Client: What surface of this phage protein does the binder cover?

Consultant: A stretch of beta strands, where hydrophobic side chains lie among acidic ones, and a neighbouring helix rich in aspartate.

Client: The target sequence is MTEKLGVLLVDVPEPKRFYYMYVMDIEIGGKTVYTTDESDDREDVIDDAYKCIQEEAKKYPQFRWVALEELE

The starting binder, a nanobody, is DVQLVESGGGLVQPGGSLRLSCAASGRTTGSILMGWFRQAPGKEREFVVAIIGPVIFKDAVSLEGRFTISRDNAKNTVYLQINSLRPEDTAVYYCASLLSRRLDGYREPSEYDYWGQGTLVTVSS

The predicted pose of the binder on its target:
Amino acid sequence: MTEKLGVLLVDVPEPKRFYYMYVMDIEIGGKTVYTTDESDDREDVIDDAYKCIQEEAKKYPQFRWVALEELE
Amino acid sequence: DVQLVESGGGLVQPGGSLRLSCAASGRTTGSILMGWFRQAPGKEREFVVAIIGPVIFKDAVSLEGRFTISRDNAKNTVYLQINSLRPEDTAVYYCASLLSRRLDGYREPSEYDYWGQGTLVTVSS
């Protein structure tokens, strides 16, 4: 049974510049670098955000986990 | 999938400045690695600089400080500001995108998935 994948969102105070702020991962030199980026486009988040199951997201209480199918 | 269109090339004097644009469609530029390459006559295509999100990848060419990359997510466009232009900067400048999160190959043209048609920058001598 596969757990649902989701993304990690950052809740920012109003007024915000973009609708989404999300955690993104990249790999270079065998190392993972985590950063945040912003977008108004849900497809950017779906395509590019770091994906993890809800259990993993518990390691990062500063972020709000949202399942991919529930991202609005 | 991704279509890239460069613009802003032209004929400039040494010491001048030029801003190149890369307009993307199909995906926003903030979510994928966007790179600038250049190819001078008779030479291989070489990496200049790239950006993904707020992260910038530089090499020896861009480390001289004359090349600055930026992005405007609202316009889905990446820019290359070139200052203190020299005759050696004469080249066709290409915008390219790499869709992988594994970015070890960011310097290698063969690793990039989509390419623009290029924009010619000519610096008079």
């Amino acid at each position: 049974m596969t757990e649902k994948l989701g993304v990690l969102l950052v809740d920012v105070p109003e007024p915000k510049r973009f609708y989404y702020m999300y955690v993104m991962d990249i790999e270079i030199g065998g190392k993972t670098v985590y950063t945040t980026d912003e977008s108004d486009d849900r497809e950017d988040v779906i395509d590019d955000a770091y994906k993890c199951i809800q259990e993993e997201a518990k390691k990062y209480p500063q972020f709000r986990w949202v399942a991919l199918e529930e991202l609005e | 999938d991704v279509q890239l269109v460069e613009s802003g090339g032209g004929l400039v004097q040494p010491g001048g400045s030029l801003r190149l644009s890369c307009a993307a469609s199909g995906r926003t530029t903030g979510s994928i690695l966007m790179g600038w390459f250049r190819q001078a006559p008779g030479k291989e295509r070489e990496f200049v600089v790239a950006i993904i999100g707020p992260v910038i990848f530089k090499d020896a060419v861009s480390l001289e400080g004359r090349f600055t990359i930026s992005r405007d997510n609202a316009k889905n466009t990446v820019y290359l500001q070139i200052n203190s232009l020299r005759p050696e900067d004469t080249a066709v400048y290409y915008c390219a995108s790499l869709l992988s999160r594994r970015l070890d190959g960011y310097r290698e043209p063969s690793e990039y998935d989509y390419w623009g048609q290029g924009t010619l920058v000519t610096v008079s001598s």

How do they meet?

Consultant: The binder's CDR1 and the Arg101 of its CDR3 reach Asp48 on the target's helix. CDR3 also pairs backbone to backbone with the target's Glu27, CDR2 rests on its Met24, Ile26, Ile28 and Thr35, and framework Arg71 forms a salt bridge with its Asp37. Numbering is sequential along each chain, with no antibody scheme. Every structure and binding effect here is inferred by computation, not observed. Each variant is compared with the parent, the best design so far.

Client: What does Val55 to Ser do in the binder's CDR2?

Consultant: It is predicted to be harmful. Valine packs against the target's Thr35, whereas the serine variant finds no reliable binding pose. A small polar side chain probably covers this spot too poorly.

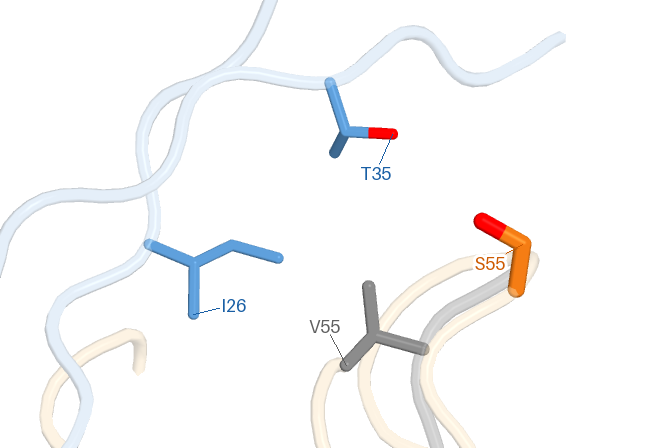
Val55 to Ser is shown near Ile26 and Thr35, with the old side chain gray, the new one orange and target residues blue. Only one of the repeated predictions is pictured each time, with dashes for its possible hydrogen bonds; the description keeps to bonds found in a majority of the models.

Client: And Arg102 to Ile, in CDR3?

Consultant: That is expected to hurt. Arginine lies against the target's Glu27, and with isoleucine the complex becomes uncertain. A long, positive side chain plausibly suits this acidic neighbour better than a branched hydrocarbon.

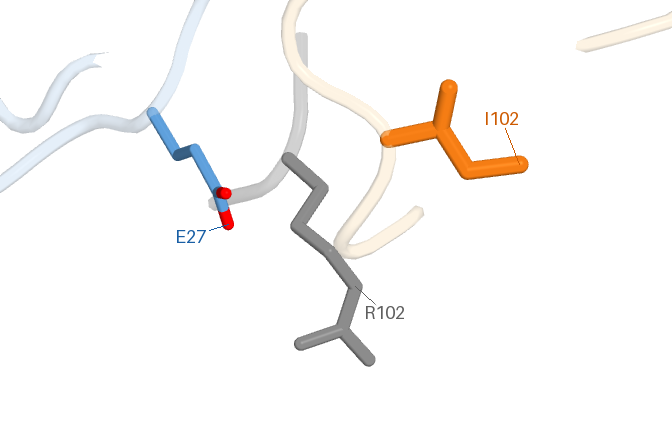
Arg102 to Ile is overlaid on the parent's pose beside the target's Glu27.

Client: What about Ser100 to Pro, in the same loop?

Consultant: It underperforms in silico. Serine makes no lasting contact with the target, yet the proline variant has no dependable pose. Proline may distort the backbone leading into Arg101.

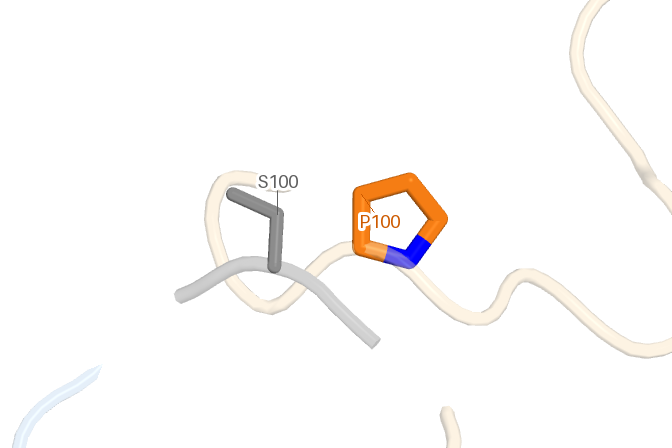
Ser100 to Pro is shown with no target residue close enough to draw.

Client: How does Ile32 to Leu fare in CDR1?

Consultant: The substitution is predicted to be harmless, with no gain, so isoleucine stays. It only grazes the target's Asp48, and leucine makes no stable contact, so little is at stake.

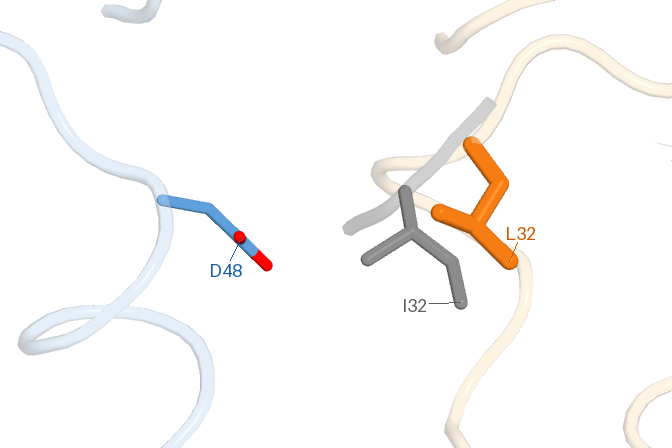
Ile32 to Leu is shown near the target's Asp48.

Client: And Phe57 to Arg, in CDR2?

Consultant: The prediction is that it hurts. The phenyl ring sits against the target's Ile28, while arginine leaves the binder without a convincing placement. Although the target is acidic overall, this patch seems to call for a hydrophobic partner.

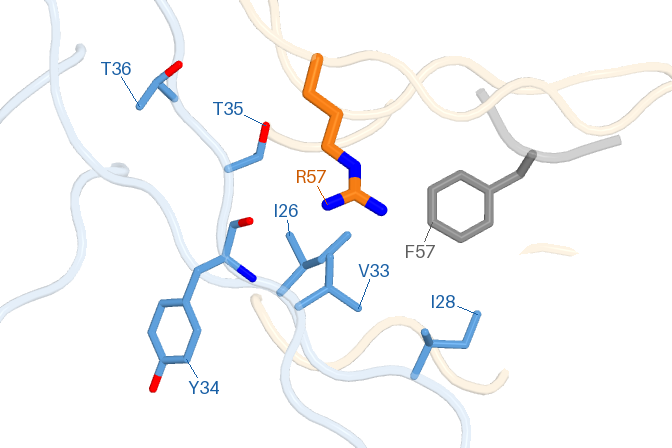
Phe57 to Arg is overlaid on the parent's pose near the target's Ile26, Ile28 and Val33 through Thr36.

Client: What happens with Ile32 to Pro?

Consultant: This variant outperforms in silico and becomes the parent. Like leucine, proline gives up the faint touch on the target's Asp48, but now the backbone of the binder's Ser31 hydrogen-bonds to that aspartate. Meanwhile, the binder's Asn73 leaves the target's Phe18, and Arg101 loses its bond to the Asp48 backbone. With such mixed changes, my tentative inference is that proline holds CDR1 in a useful shape.

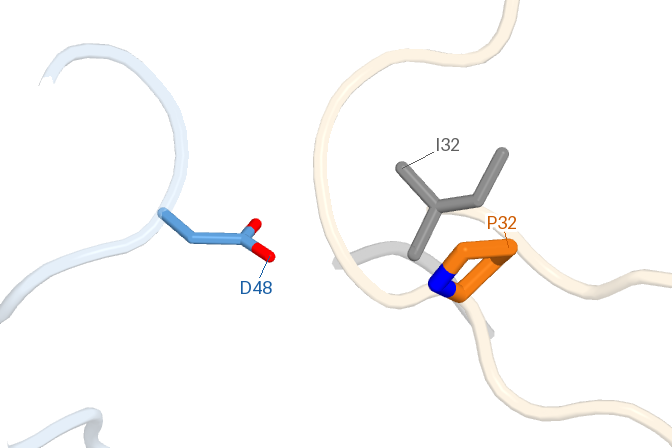
Ile32 to Pro is shown near the target's Asp48.

Client: Does Thr29 to Asn, also in CDR1, change anything?

Consultant: It is predicted to be neutral and is not kept. Both side chains merely brush the target's Asp47. The binder's Asn73 settles back on Phe18, without evident benefit.

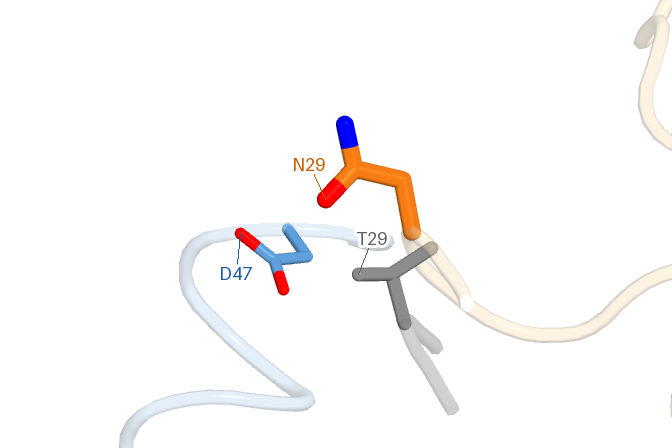
Thr29 to Asn is shown beside the target's Asp47.

Client: What about Val55 to Ile?

Consultant: It is expected to help, and it joins Pro32 in the parent. Isoleucine keeps valine's packing on the target's Thr35. Elsewhere, the binder's Asn73 rests on Phe18 and hydrogen-bonds to Asp37, and Arg101 recovers its bond to the Asp48 backbone. Taken with the serine result, this suggests that hydrophobic bulk here helps seat the binder.

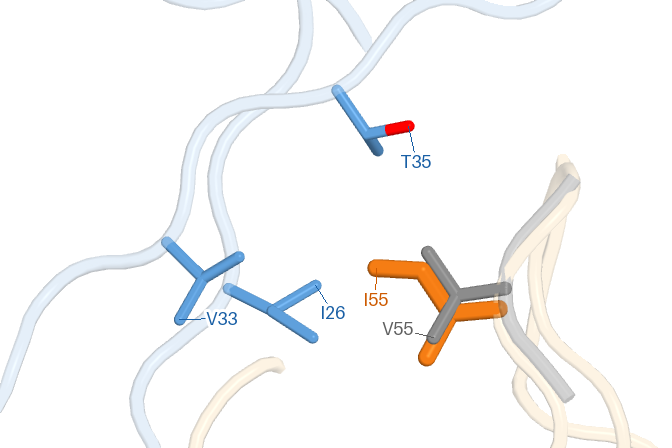
Val55 to Ile is shown near the target's Ile26, Val33 and Thr35.

Client: And Thr28 to Asp, in CDR1?

Consultant: That is predicted to be very harmful. Threonine sits at the fringe of the target's Asp47, and with aspartate no credible pose emerges. Repulsion from the acidic helix is the likely cause.

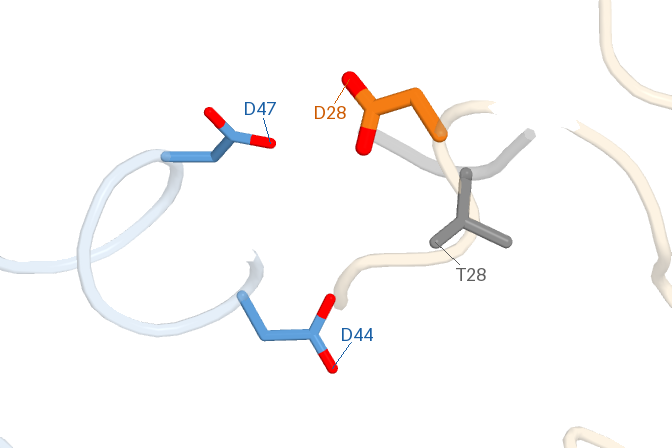
Thr28 to Asp is overlaid on the parent's pose near the target's Asp44 and Asp47.

Client: How about Gly53 to Tyr, in CDR2?

Consultant: It underperforms severely in silico. Glycine lightly touches the target's Met24 and Asp37, whereas the tyrosine variant cannot be placed with confidence. There is probably no room for a ring.

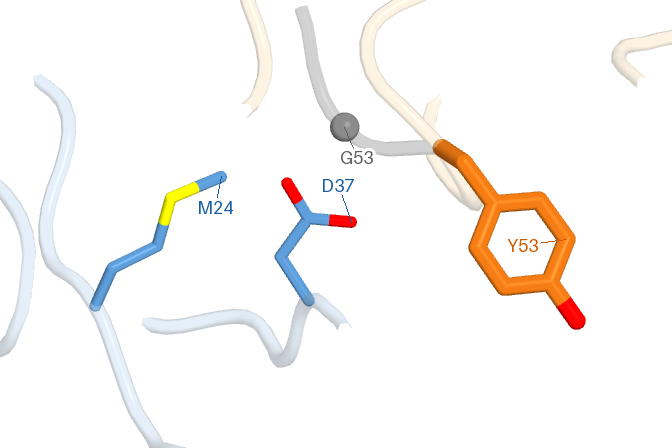
Gly53 to Tyr is shown near the target's Met24 and Asp37.

Client: What comes of Glu108 to Asp, in CDR3?

Consultant: No real change is expected, so glutamate stays. Neither residue holds a contact with the target, and the charge is the same.

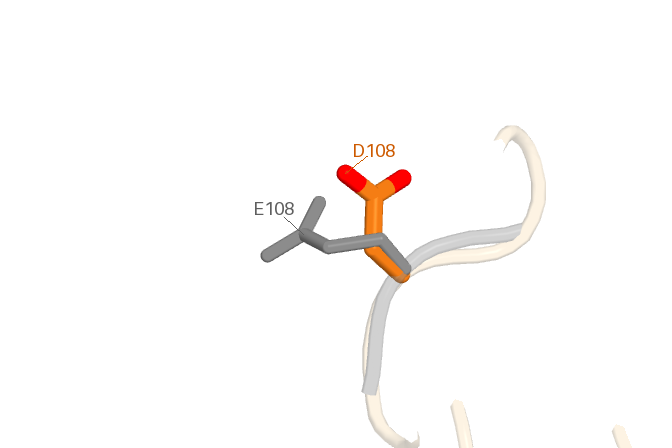
Glu108 to Asp is shown with no target residue within drawing range.

Client: And Gly53 to Ser?

Consultant: It is expected to hurt, though less than tyrosine. In place of glycine's light contacts, serine's backbone hydrogen-bonds to the target's Thr35, and the binder's Ile52 packs on Met24. However, Arg101 loses its bond to the Asp48 backbone. Even a small side chain may crowd this position or restrict a bend that glycine allows.

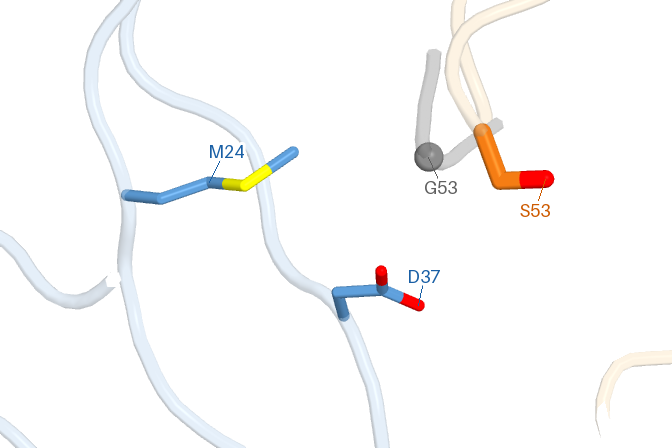
Gly53 to Ser is shown near the target's Met24 and Asp37.

Client: What does Pro54 to Gln do, next door?

Consultant: It outperforms by a wide margin in silico and is carried forward with Pro32 and Ile55. Proline packs on the target's Thr35, whereas glutamine hydrogen-bonds to it through its own backbone. The binder's Ile52 also packs on Met24, with no contact lost elsewhere. Removing the proline ring frees a backbone NH and loosens the loop, which may let CDR2 fit the strand better.

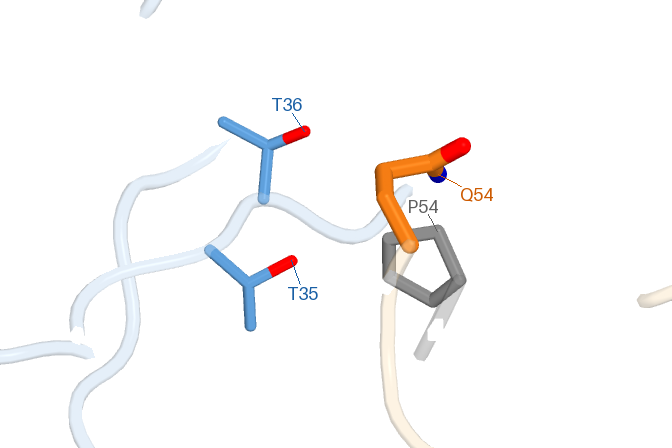
Pro54 to Gln is shown beside the target's Thr35 and Thr36.

Client: And Gln54 to Asn?

Consultant: The shorter amide is predicted to be harmful, so glutamine remains. Asparagine keeps the backbone bond to the target's Thr35 and even adds a side-chain bond to it, so the contacts do not explain the decline. Glutamine's advantage apparently involves more than a free backbone NH.

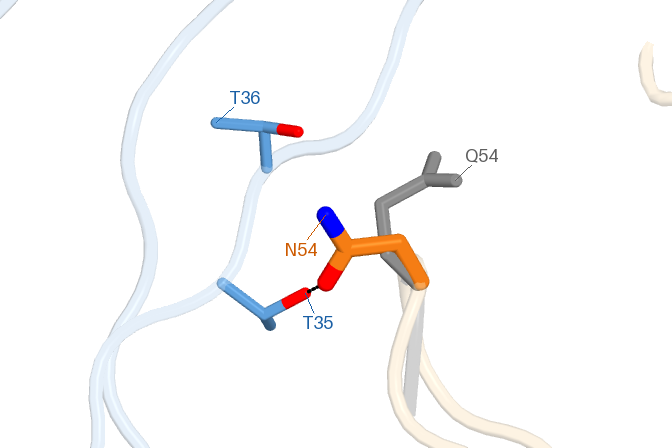
Gln54 to Asn is shown beside the target's Thr35 and Thr36.

Client: How does Thr29 to Asn fare on the current parent?

Consultant: Again it is predicted to be harmless, and threonine stays. Asparagine skims the target's Asp48 as well as the Asp47 that threonine brushes, but grips neither.

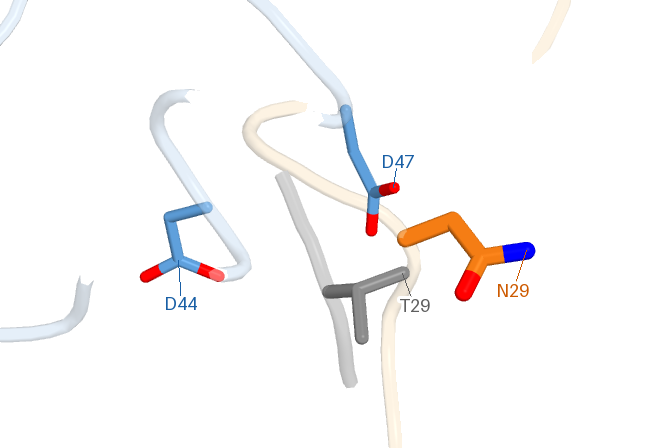
Thr29 to Asn is shown near the target's Asp44 and Asp47.

Client: And Gly30 to Lys, in CDR1?

Consultant: It performs about like the parent in silico and is not adopted. Glycine hovers by the target's Asp44, Asp47 and Asp48, while lysine packs on Asp48 without a salt bridge. The binder's Thr29 gains packing on Asp47 and Ser31 a hydrogen bond to Asp48, but Ala74 leaves Phe18 and Arg101 loses its bond to the Asp48 backbone. The gains and losses may cancel.

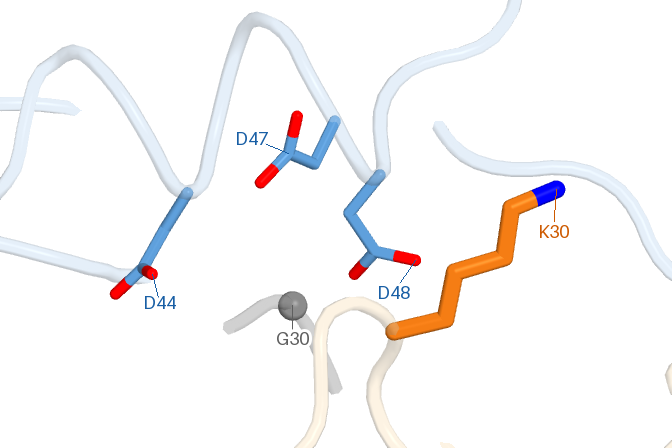
Gly30 to Lys is shown near the target's Asp44, Asp47 and Asp48.

Client: Which design comes out best overall?

Consultant: The one combining Ile32 to Pro, Val55 to Ile and Pro54 to Gln. It is predicted to bind far better than the start, with moderate confidence in the modelled interface. Its sequence is DVQLVESGGGLVQPGGSLRLSCAASGRTTGSPLMGWFRQAPGKEREFVVAIIGQIIFKDAVSLEGRFTISRDNAKNTVYLQINSLRPEDTAVYYCASLLSRRLDGYREPSEYDYWGQGTLVTVSS

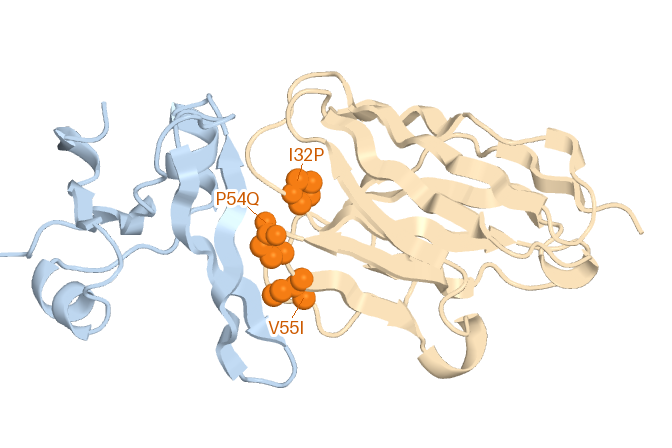
The whole final complex is shown with the target pale blue, the binder pale orange and the side chains that differ from the start as orange spheres.

Client: So what does this target want from a binder?

Consultant: The predictions favor hydrophobic cover for its strands: the binder's Ile52 on Met24 and Ile26, Ile55 on Ile26 and Thr35, and Phe57 on Ile28. Within CDR2 they prefer glycine at 53 and glutamine at 54, whose backbone bonds to Thr35.

They also favor arginines facing the target's acids, with Arg101 at Asp48, Arg102 at Glu27 and Arg71 at Asp37, though only Arg102 is probed by substitution. CDR3 pairs with the Glu27 backbone and lays Leu103 and Tyr106 on the target's Ile26 and Ile28. Framework residues 72 to 74 reach the target's Arg17 and Phe18, and proline at the binder's position 32 seems to help through loop shape.

In the binder, they disfavor serine at 55, arginine at 57, isoleucine at 102, proline at 100, asparagine at 54 and, most of all, bulk at 53 or a negative charge at 28, beside the acidic helix.